User: What is the starting design, and how does it sit on its target?

The target, a bacterial polyketide cyclase/dehydrase/lipid transport protein: MECYNSAVIKASAEKVFDTLKNFHDMSWSKNVVNQLDPVGDRKSDEVGAKRVLNGAFSETLKAMNPQEKSFSYSIDDGPGPLSKDNVDGYIGNVKVLPITEDNTSLVVWTCKWQRDKEGGVADFCNPIYHALLQDLKAHFST

The binder, a nanobody: QVQLVESGGGLVQAEGSLRLSCLVSGDNFDNYVLGWYRQAPGKQREFVARIFWGGITSYADSVRGRFTISKDNSKKTLYLQMGSLQPEDTAVYYCRLDDRKAYWGQGTQVTVSS

Folding the sequences together gives this model.
């Protein structure tokens, strides 16, 4: 079970990844993330860093691969279909691919999970990821 | 505890309109994920529409373009504006809140006559 969302961002892959890799700063996404609370003592780019988004999504940074311009995180608990009682093994992954022709970026945001008891994880998540990518596009359009 | 109270159901003619309301008791209304589901007699409860905290909306294909979900944070109220109603829209409509667990209202009957 998985989700795939992508968008072209009119900025270099380095700039885009630097914005996205800051696990404790999602100020670029005003329309989706209205609150971010860091949890624990890990730094923003350190594996094991934790955050709570909008008081509801508990997430942990699982991998940080600067050379590949990618990182992965888990959703440890969340609302409705993303509850720890419904979904199991939810991993999100962000990868930034350079488009060398015009020095822009393709951002690929994927998710996988192992179990979805009630169904509806993809239908719940896809609108959110679409909105996140639209916020990212807007952030780099100024 | 969170409680959800639906209202606004009733009998309406085909092609008519109806607005459902759901009053939500709870401390964190602005951050709740809220939705509408419906259940016709003899059928499983099905998703109708959802609104996220930032105003992002999602609709079932069967209602897209005809129904509009919205909320008023100051009134702690979720709405479903239903237009171009058809007999197939006849069902009990339920308000749902997604927090750590799902909470459901008691439902409100919508009956669309031909």
């Amino acid at each position: 079970m998985e989700c795939y969302n992508s968008a072209v961002i009119k900025a270099s892959a380095e700039k885009v990844f630097d914005t996205l890799k800051n696990f404790h700063d999602m100020s670029w996404s005003k329309n989706v993330v209205n609150q971010l609370d860091p949890v624990g003592d890990r730094k923003s780019d350190e594996v094991g860093a934790k955050r709570v988004l909008n008081g509801a999504f508990s997430e942990t940074l699982k991998a940080m691969n600067p050379q590949e311009k990618s990182f992965s995180y888990s959703i440890d608990d969340g609302p409705g279909p993303l509850s720890k009682d419904n979904v199991d093994g939810y991993i999100g992954n962000v990868k930034v691919l350079p488009i060398t022709e015009d020095n822009t970026s393709l951002v690929v945001w994927t998710c996988k999970w192992q179990r979805d008891k009630e169904g509806g994880v993809a239908d719940f998540c896809n609108p959110i990821y679409h909105a996140l990518l639209q916020d990212l596009k807007a952030h780099f359009s100024t | 505890q969170v409680q959800l109270v639906e209202s606004g159901g009733g009998l309406v003619q085909a092609e008519g309109s109806l607005r459902l309301s759901c009053l939500v008791s709870g401390d964190n209304f602005d951050n709740y994920v809220l939705g509408w589901y419906r259940q016709a007699p003899g059928k499983q409860r099905e998703f109708v529409a959802r609104i996220f905290w930032g105003g992002i909306t999602s609709y079932a294909d069967s209602v897209r373009g005809r129904f509009t979900i919205s909320k008023d944070n100051s009134k702690k109220t979720l709405y479903l504006q239903m237009g171009s109603l058809q007999p197939e829209d006849t069902a009990v409509y339920y308000c749902r809140l997604d927090d750590r667990k799902a909470y459901w209202g008691q439902g409100t009957q919508v009956t669309v006559s031909s």

Expert: All structures and binding changes here are computed, with no measurement to confirm them. Numbering is sequential, not an antibody scheme.

The binder's Val33 (CDR1) and Arg50, Phe52, Ile56 and Ser58 (CDR2) cover a target helix bearing Phe124, Pro127, Ile128 and Ala131. Beside them, Trp53 reaches a neighboring strand and loops. CDR3 meets the target's loop around Gly80, and its Arg96 and Arg100 form salt bridges with the target's Glu118 and Asp77.

User: The first step combines Ser58Thr and Asp99Pro. Ser58 rests on the target's Pro127, and Asp99 shares a backbone hydrogen bond with its Gly80. Is this variant predicted to bind less well than the start?

Expert: Yes, weaker binding is predicted. Thr58 keeps its contact, but Pro99 only grazes the target's Pro79 and Gly80. New hydrogen bonds, from Asn31 to the target's Gln35 and Arg100 to the target's Ser58, don't compensate. Proline may constrain the loop, though neither mutation is isolated.

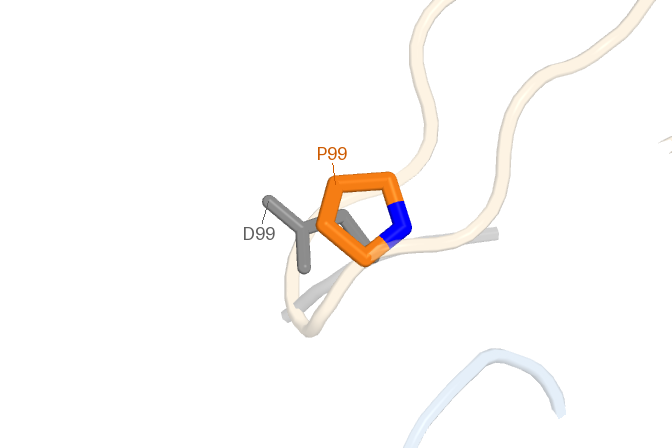
Asp99Pro, with the old side chain gray and the new one orange; target residues, blue in these close-ups, are too distant to appear. Each close-up shows one of several predicted models, with close polar atoms joined by dashes; some don't hold up in repeat predictions, and the text doesn't count them.

User: True or false: Ser58Phe alone, beside the target's Pro127, would boost predicted affinity.

Expert: False; predicted affinity drops sharply, and no reliable pose emerges. This spot may suit a small side chain better than a bulky ring.

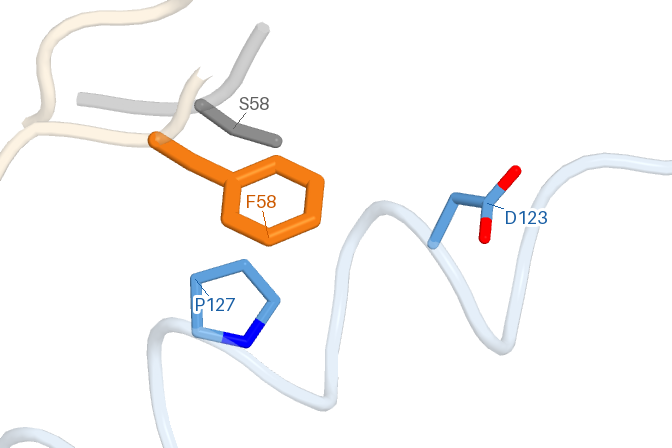
Ser58Phe beside the target's Asp123 and Pro127.

User: Arg100 pairs with the target's Asp77. Any benefit from Arg100Lys?

Expert: No predicted benefit, no harm. Lysine, also positive, keeps the salt bridge. The working design stays unchanged.

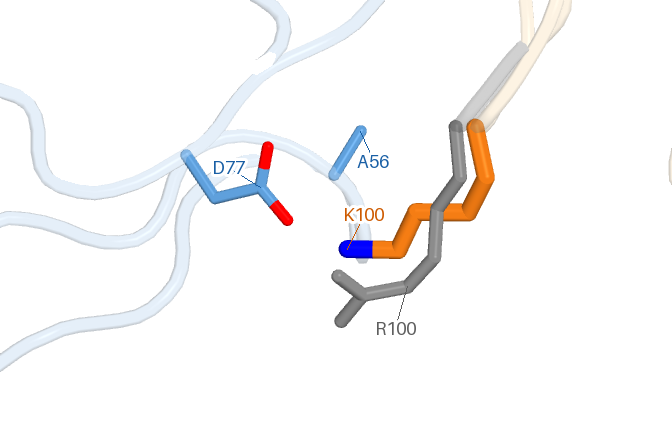
Arg100Lys with the target's Ala56 and Asp77.

User: Asn31 in CDR1 just brushes the target's Asn34. I need a binder at least as good as the working design. Does Asn31His clear that bar?

Expert: Yes, it roughly matches it in the predictions, but isn't adopted. His31 makes no lasting contact, suggesting this position contributes little.

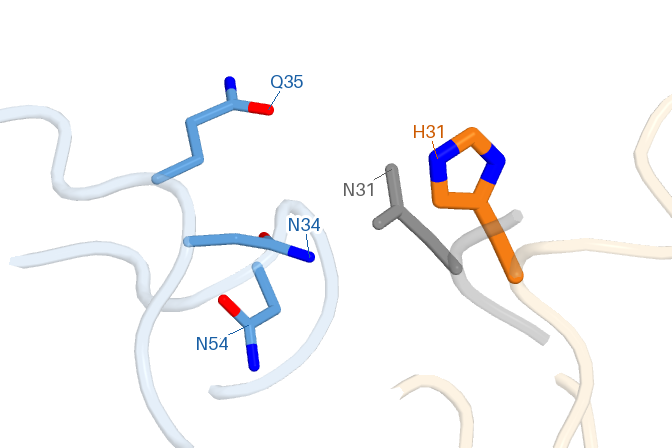
Asn31His near the target's Asn34, Gln35 and Asn54.

User: Phe52 lies against the target's Phe124, Pro127 and Ile128. Does Phe52His bring about stronger predicted binding?

Expert: No, predicted binding weakens greatly, and the placement becomes uncertain. Histidine's smaller, more polar ring probably covers this hydrophobic patch poorly.

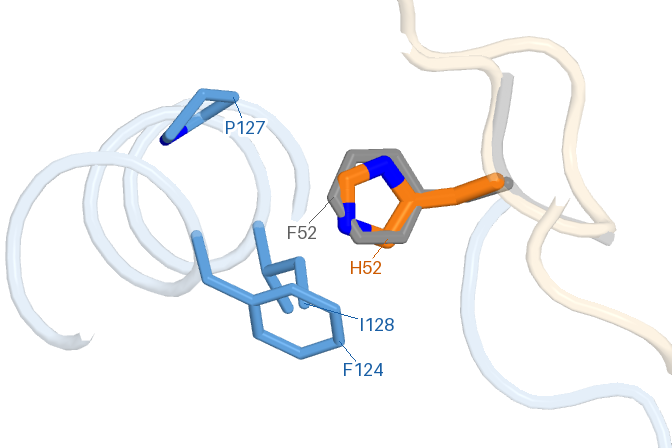
Phe52His with the target's Phe124, Pro127 and Ile128.

User: Trp53 contacts the target's Asn54 and Phe57 and hydrogen-bonds to its Val32 backbone, while Asp98 sits against its Gly80. Would one expect Trp53Ser with Asp98His to bind less well?

Expert: Yes, far weaker binding is predicted, with no dependable pose. Serine gives up tryptophan's broad surface and histidine replaces a negative charge; either could be responsible.

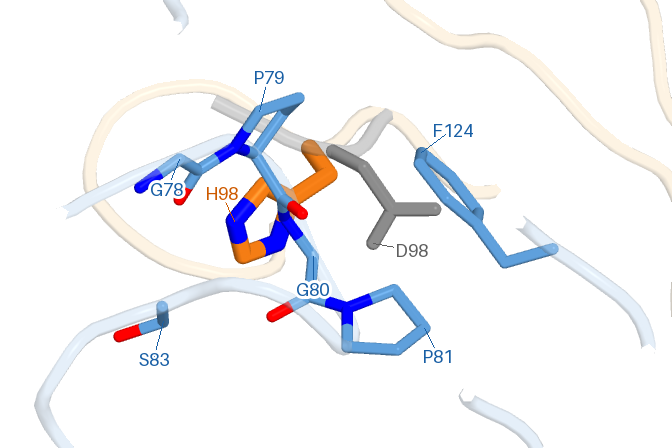
Asp98His, laid onto the earlier design's pose, near the target's Pro79, Gly80, Pro81 and Phe124.

User: True or false: Asp98Leu alone, against the target's Gly80, would raise computed affinity.

Expert: False; computed affinity falls steeply, and the binder finds no convincing position. Aspartate may offer something by this loop that a greasy side chain cannot.

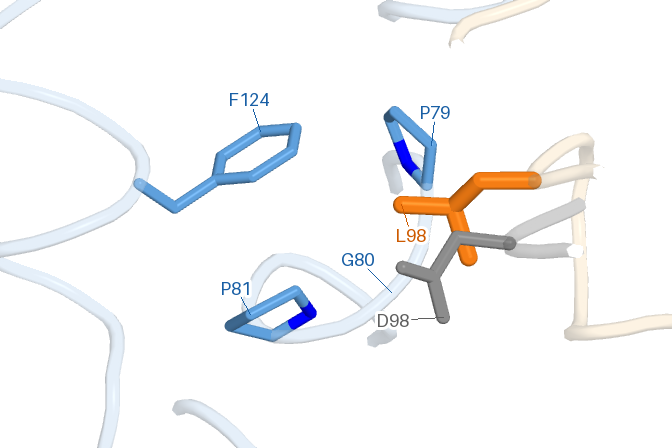
Asp98Leu near the target's Pro79, Gly80, Pro81 and Phe124.

User: Back to Phe52, on the target's helix. Any benefit from Phe52Val?

Expert: None. It's a large predicted liability, leaving the pose unresolved. Valine is hydrophobic but probably too short to span the patch.

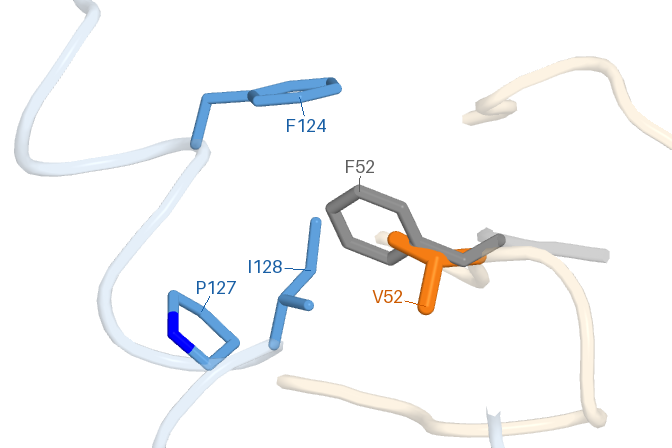
Phe52Val with the target's Phe124, Pro127 and Ile128.

User: The next step pairs Ser58Tyr, by the target's Pro127, with Asp99Leu, at the backbone bond to its Gly80. Does that at least equal the working design?

Expert: No, it is predicted to fall short, and has no trustworthy pose. Bulk at 58 may again be unwelcome, but leucine's share is unknown.

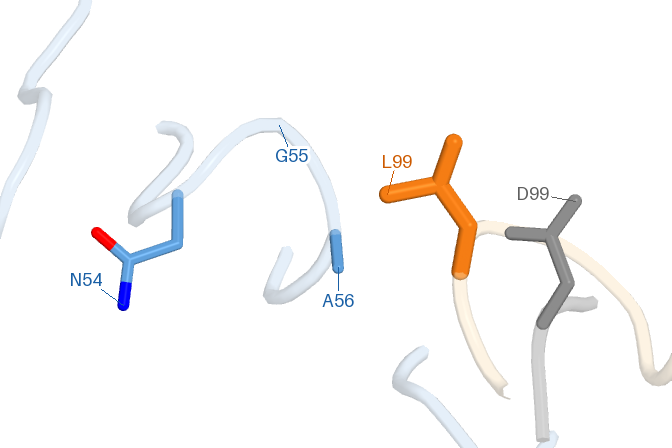
Asp99Leu near the target's Asn54, Gly55 and Ala56.

User: Phe52 and Ser58 both touch the target's Pro127. Does Phe52Val with Ser58Asn strengthen modelled binding?

Expert: No, modelled binding is much weaker, and the arrangement is uncertain. Phe52Val alone does similar damage, so this says little about asparagine.

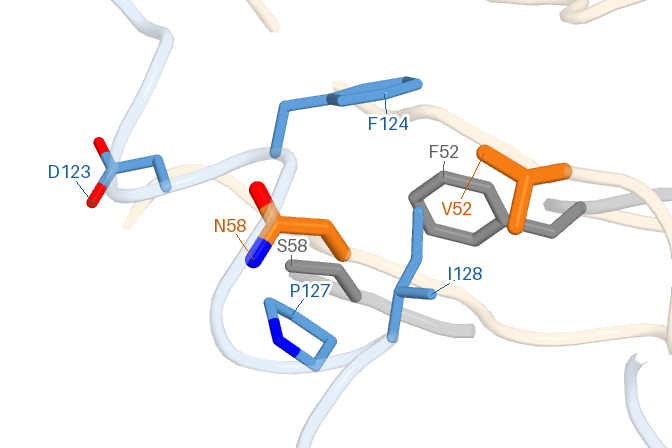
Phe52Val and Ser58Asn with the target's Asp123, Phe124, Pro127 and Ile128.

User: Is Phe52Tyr, on that same patch of the target's Phe124, Pro127 and Ile128, expected to bind less well than the working design?

Expert: No; better binding is predicted. Tyr52 keeps those contacts and adds a hydrogen bond to the backbone of the target's Phe124. The ring likely preserves the fit while the hydroxyl supplies a polar anchor. This becomes the working design.

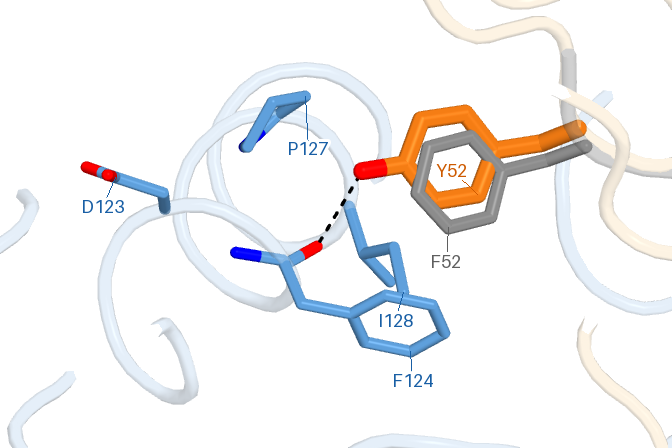
Phe52Tyr with the target's Asp123, Phe124, Pro127 and Ile128.

User: True or false: with Tyr52 in place, Ser58Phe, by the target's Pro127, would boost predicted affinity.

Expert: False; predicted affinity goes down. Phe58 does rest on Pro127, and Trp53 gains contact with the target's Ile128, but Arg96 loses its salt bridge to Glu118. Accommodating the ring may disturb the wider fit.

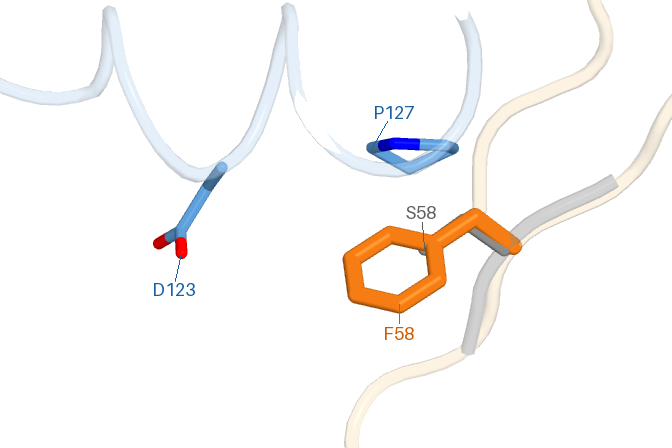
Ser58Phe beside the target's Asp123 and Pro127.

User: Any benefit from Asp98Asn, where aspartate meets the target's Gly80?

Expert: None. It's a severe predicted liability, without a credible pose. Asparagine has nearly the same shape, so the negative charge may matter, which also fits leucine and histidine. The contacts show no charged partner to explain it.

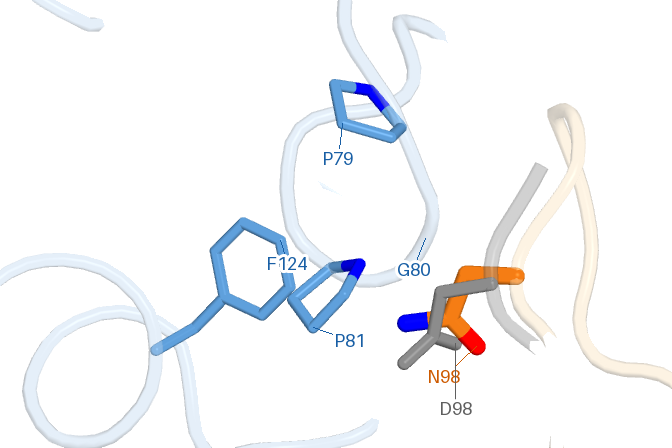
Asp98Asn, laid onto the earlier design's pose, near the target's Pro79, Gly80, Pro81 and Phe124.

User: Tyr52 both covers the target's helix and hydrogen-bonds to it. Does Tyr52Ser match the working design?

Expert: No, it falls far short in the predictions, with no settled placement. A hydroxyl apparently achieves little without the ring that positions it and covers the patch.

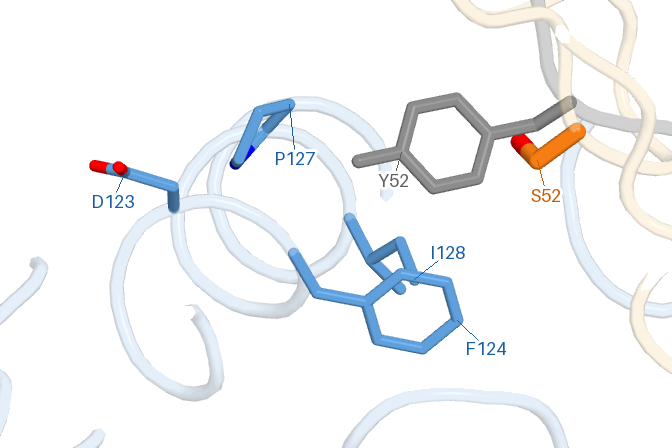
Tyr52Ser with the target's Asp123, Phe124, Pro127 and Ile128.

User: Arg50 leans on the target's Phe124. Does Arg50Pro bring about stronger predicted binding?

Expert: No, predicted binding weakens. Pro50 still touches Phe124, but the binder shifts. Val33 and Phe47 reach the target's Pro79 and Pro81, and Arg45 replaces Arg96 as Glu118's partner. Meanwhile Tyr52 leaves the target's Pro127 and Ile56 leaves its Ala131. The looser hold on the helix probably outweighs the gains.

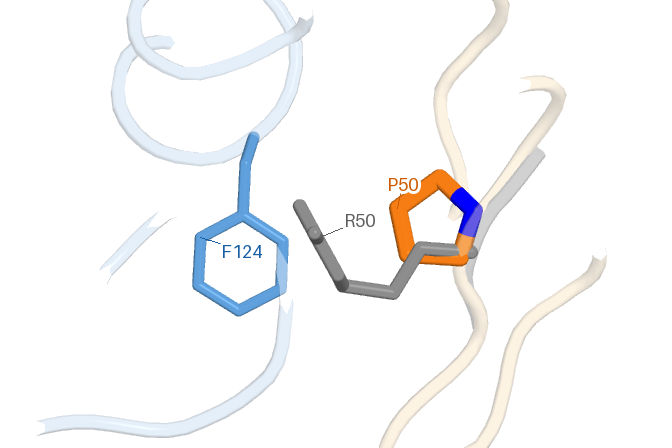
Arg50Pro by the target's Phe124, with the old binder laid onto the new pose.

User: Asp99 has its backbone bond to the target's Gly80, while Ala102 has no consistent contact. Would one expect Asp99Gly with Ala102Ser to bind less well?

Expert: No; better binding is expected, and this becomes the working design. Gly99 skims the target's Ala56 and Gly78 through Gly80, Ser102 grazes Gly80, and Asp98 gains contact with Pro79. Yet the backbone bonds to Gly80 and Val32 disappear, as does Arg96's salt bridge, so contacts don't readily explain the gain. Glycine's flexibility may let CDR3 settle better, but neither mutation can be credited alone.

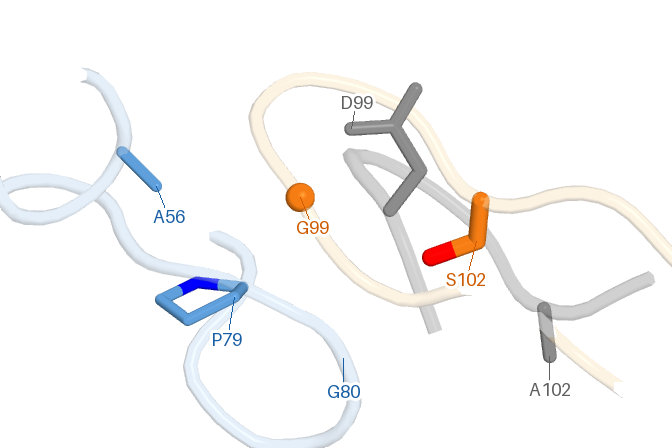
Asp99Gly and Ala102Ser near the target's Ala56, Pro79 and Gly80.

User: Arg100 now only brushes the target's Gly55 and Ala56. True or false: Arg100Ser would boost predicted affinity.

Expert: False; predicted affinity stays about level, and the mutation isn't kept. Ser100 makes the same faint contacts, and Trp53 picks up the target's Ile128. With the Asp77 salt bridge already absent, arginine probably has little to lose.

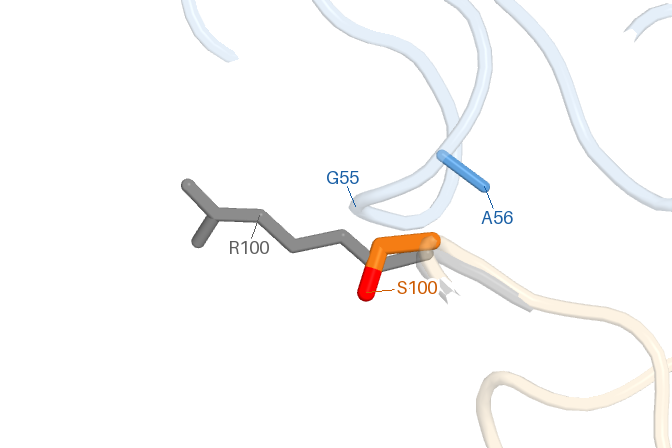
Arg100Ser near the target's Gly55 and Ala56.

User: Which design is best overall?

Expert: The one carrying Phe52Tyr, Asp99Gly and Ala102Ser. It has a confidently modelled interface and is predicted to bind far better than the start.

Its sequence: QVQLVESGGGLVQAEGSLRLSCLVSGDNFDNYVLGWYRQAPGKQREFVARIYWGGITSYADSVRGRFTISKDNSKKTLYLQMGSLQPEDTAVYYCRLDGRKSYWGQGTQVTVSS

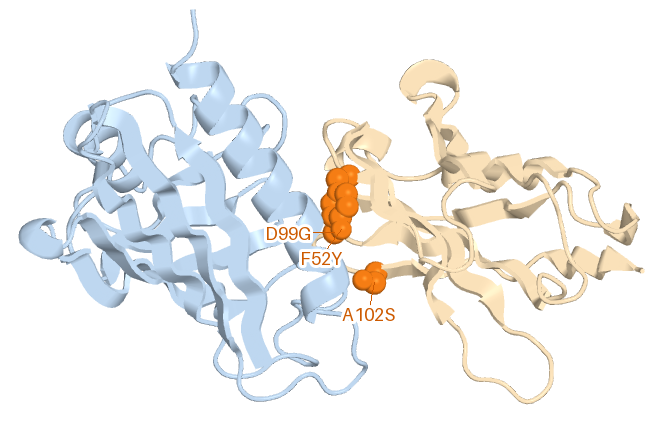
The final complex, with the target pale blue, the binder pale orange and side chains that differ from the start as orange spheres.

User: What does this target want from a binder?

Expert: The predictions favor a large aromatic ring at binder position 52, best of all tyrosine, which covers the target's Phe124, Pro127 and Ile128 and hydrogen-bonds to the helix backbone. Around it, Val33 and Arg50 meet the target's Phe124, Ile56 meets its Ala131, and Trp53 spreads over its Asn54, Phe57 and Pro79, though the need for valine, isoleucine and tryptophan is never tested singly.

In CDR3 they favor aspartate at 98, against the target's Pro79 and Gly80, and Gly99 together with Ser102. Positions 31 and 100 look tolerant, and the starting salt bridges seem dispensable. They disfavor smaller side chains at 52, bulky rings at 58, proline at 50 and replacing Asp98, even with asparagine.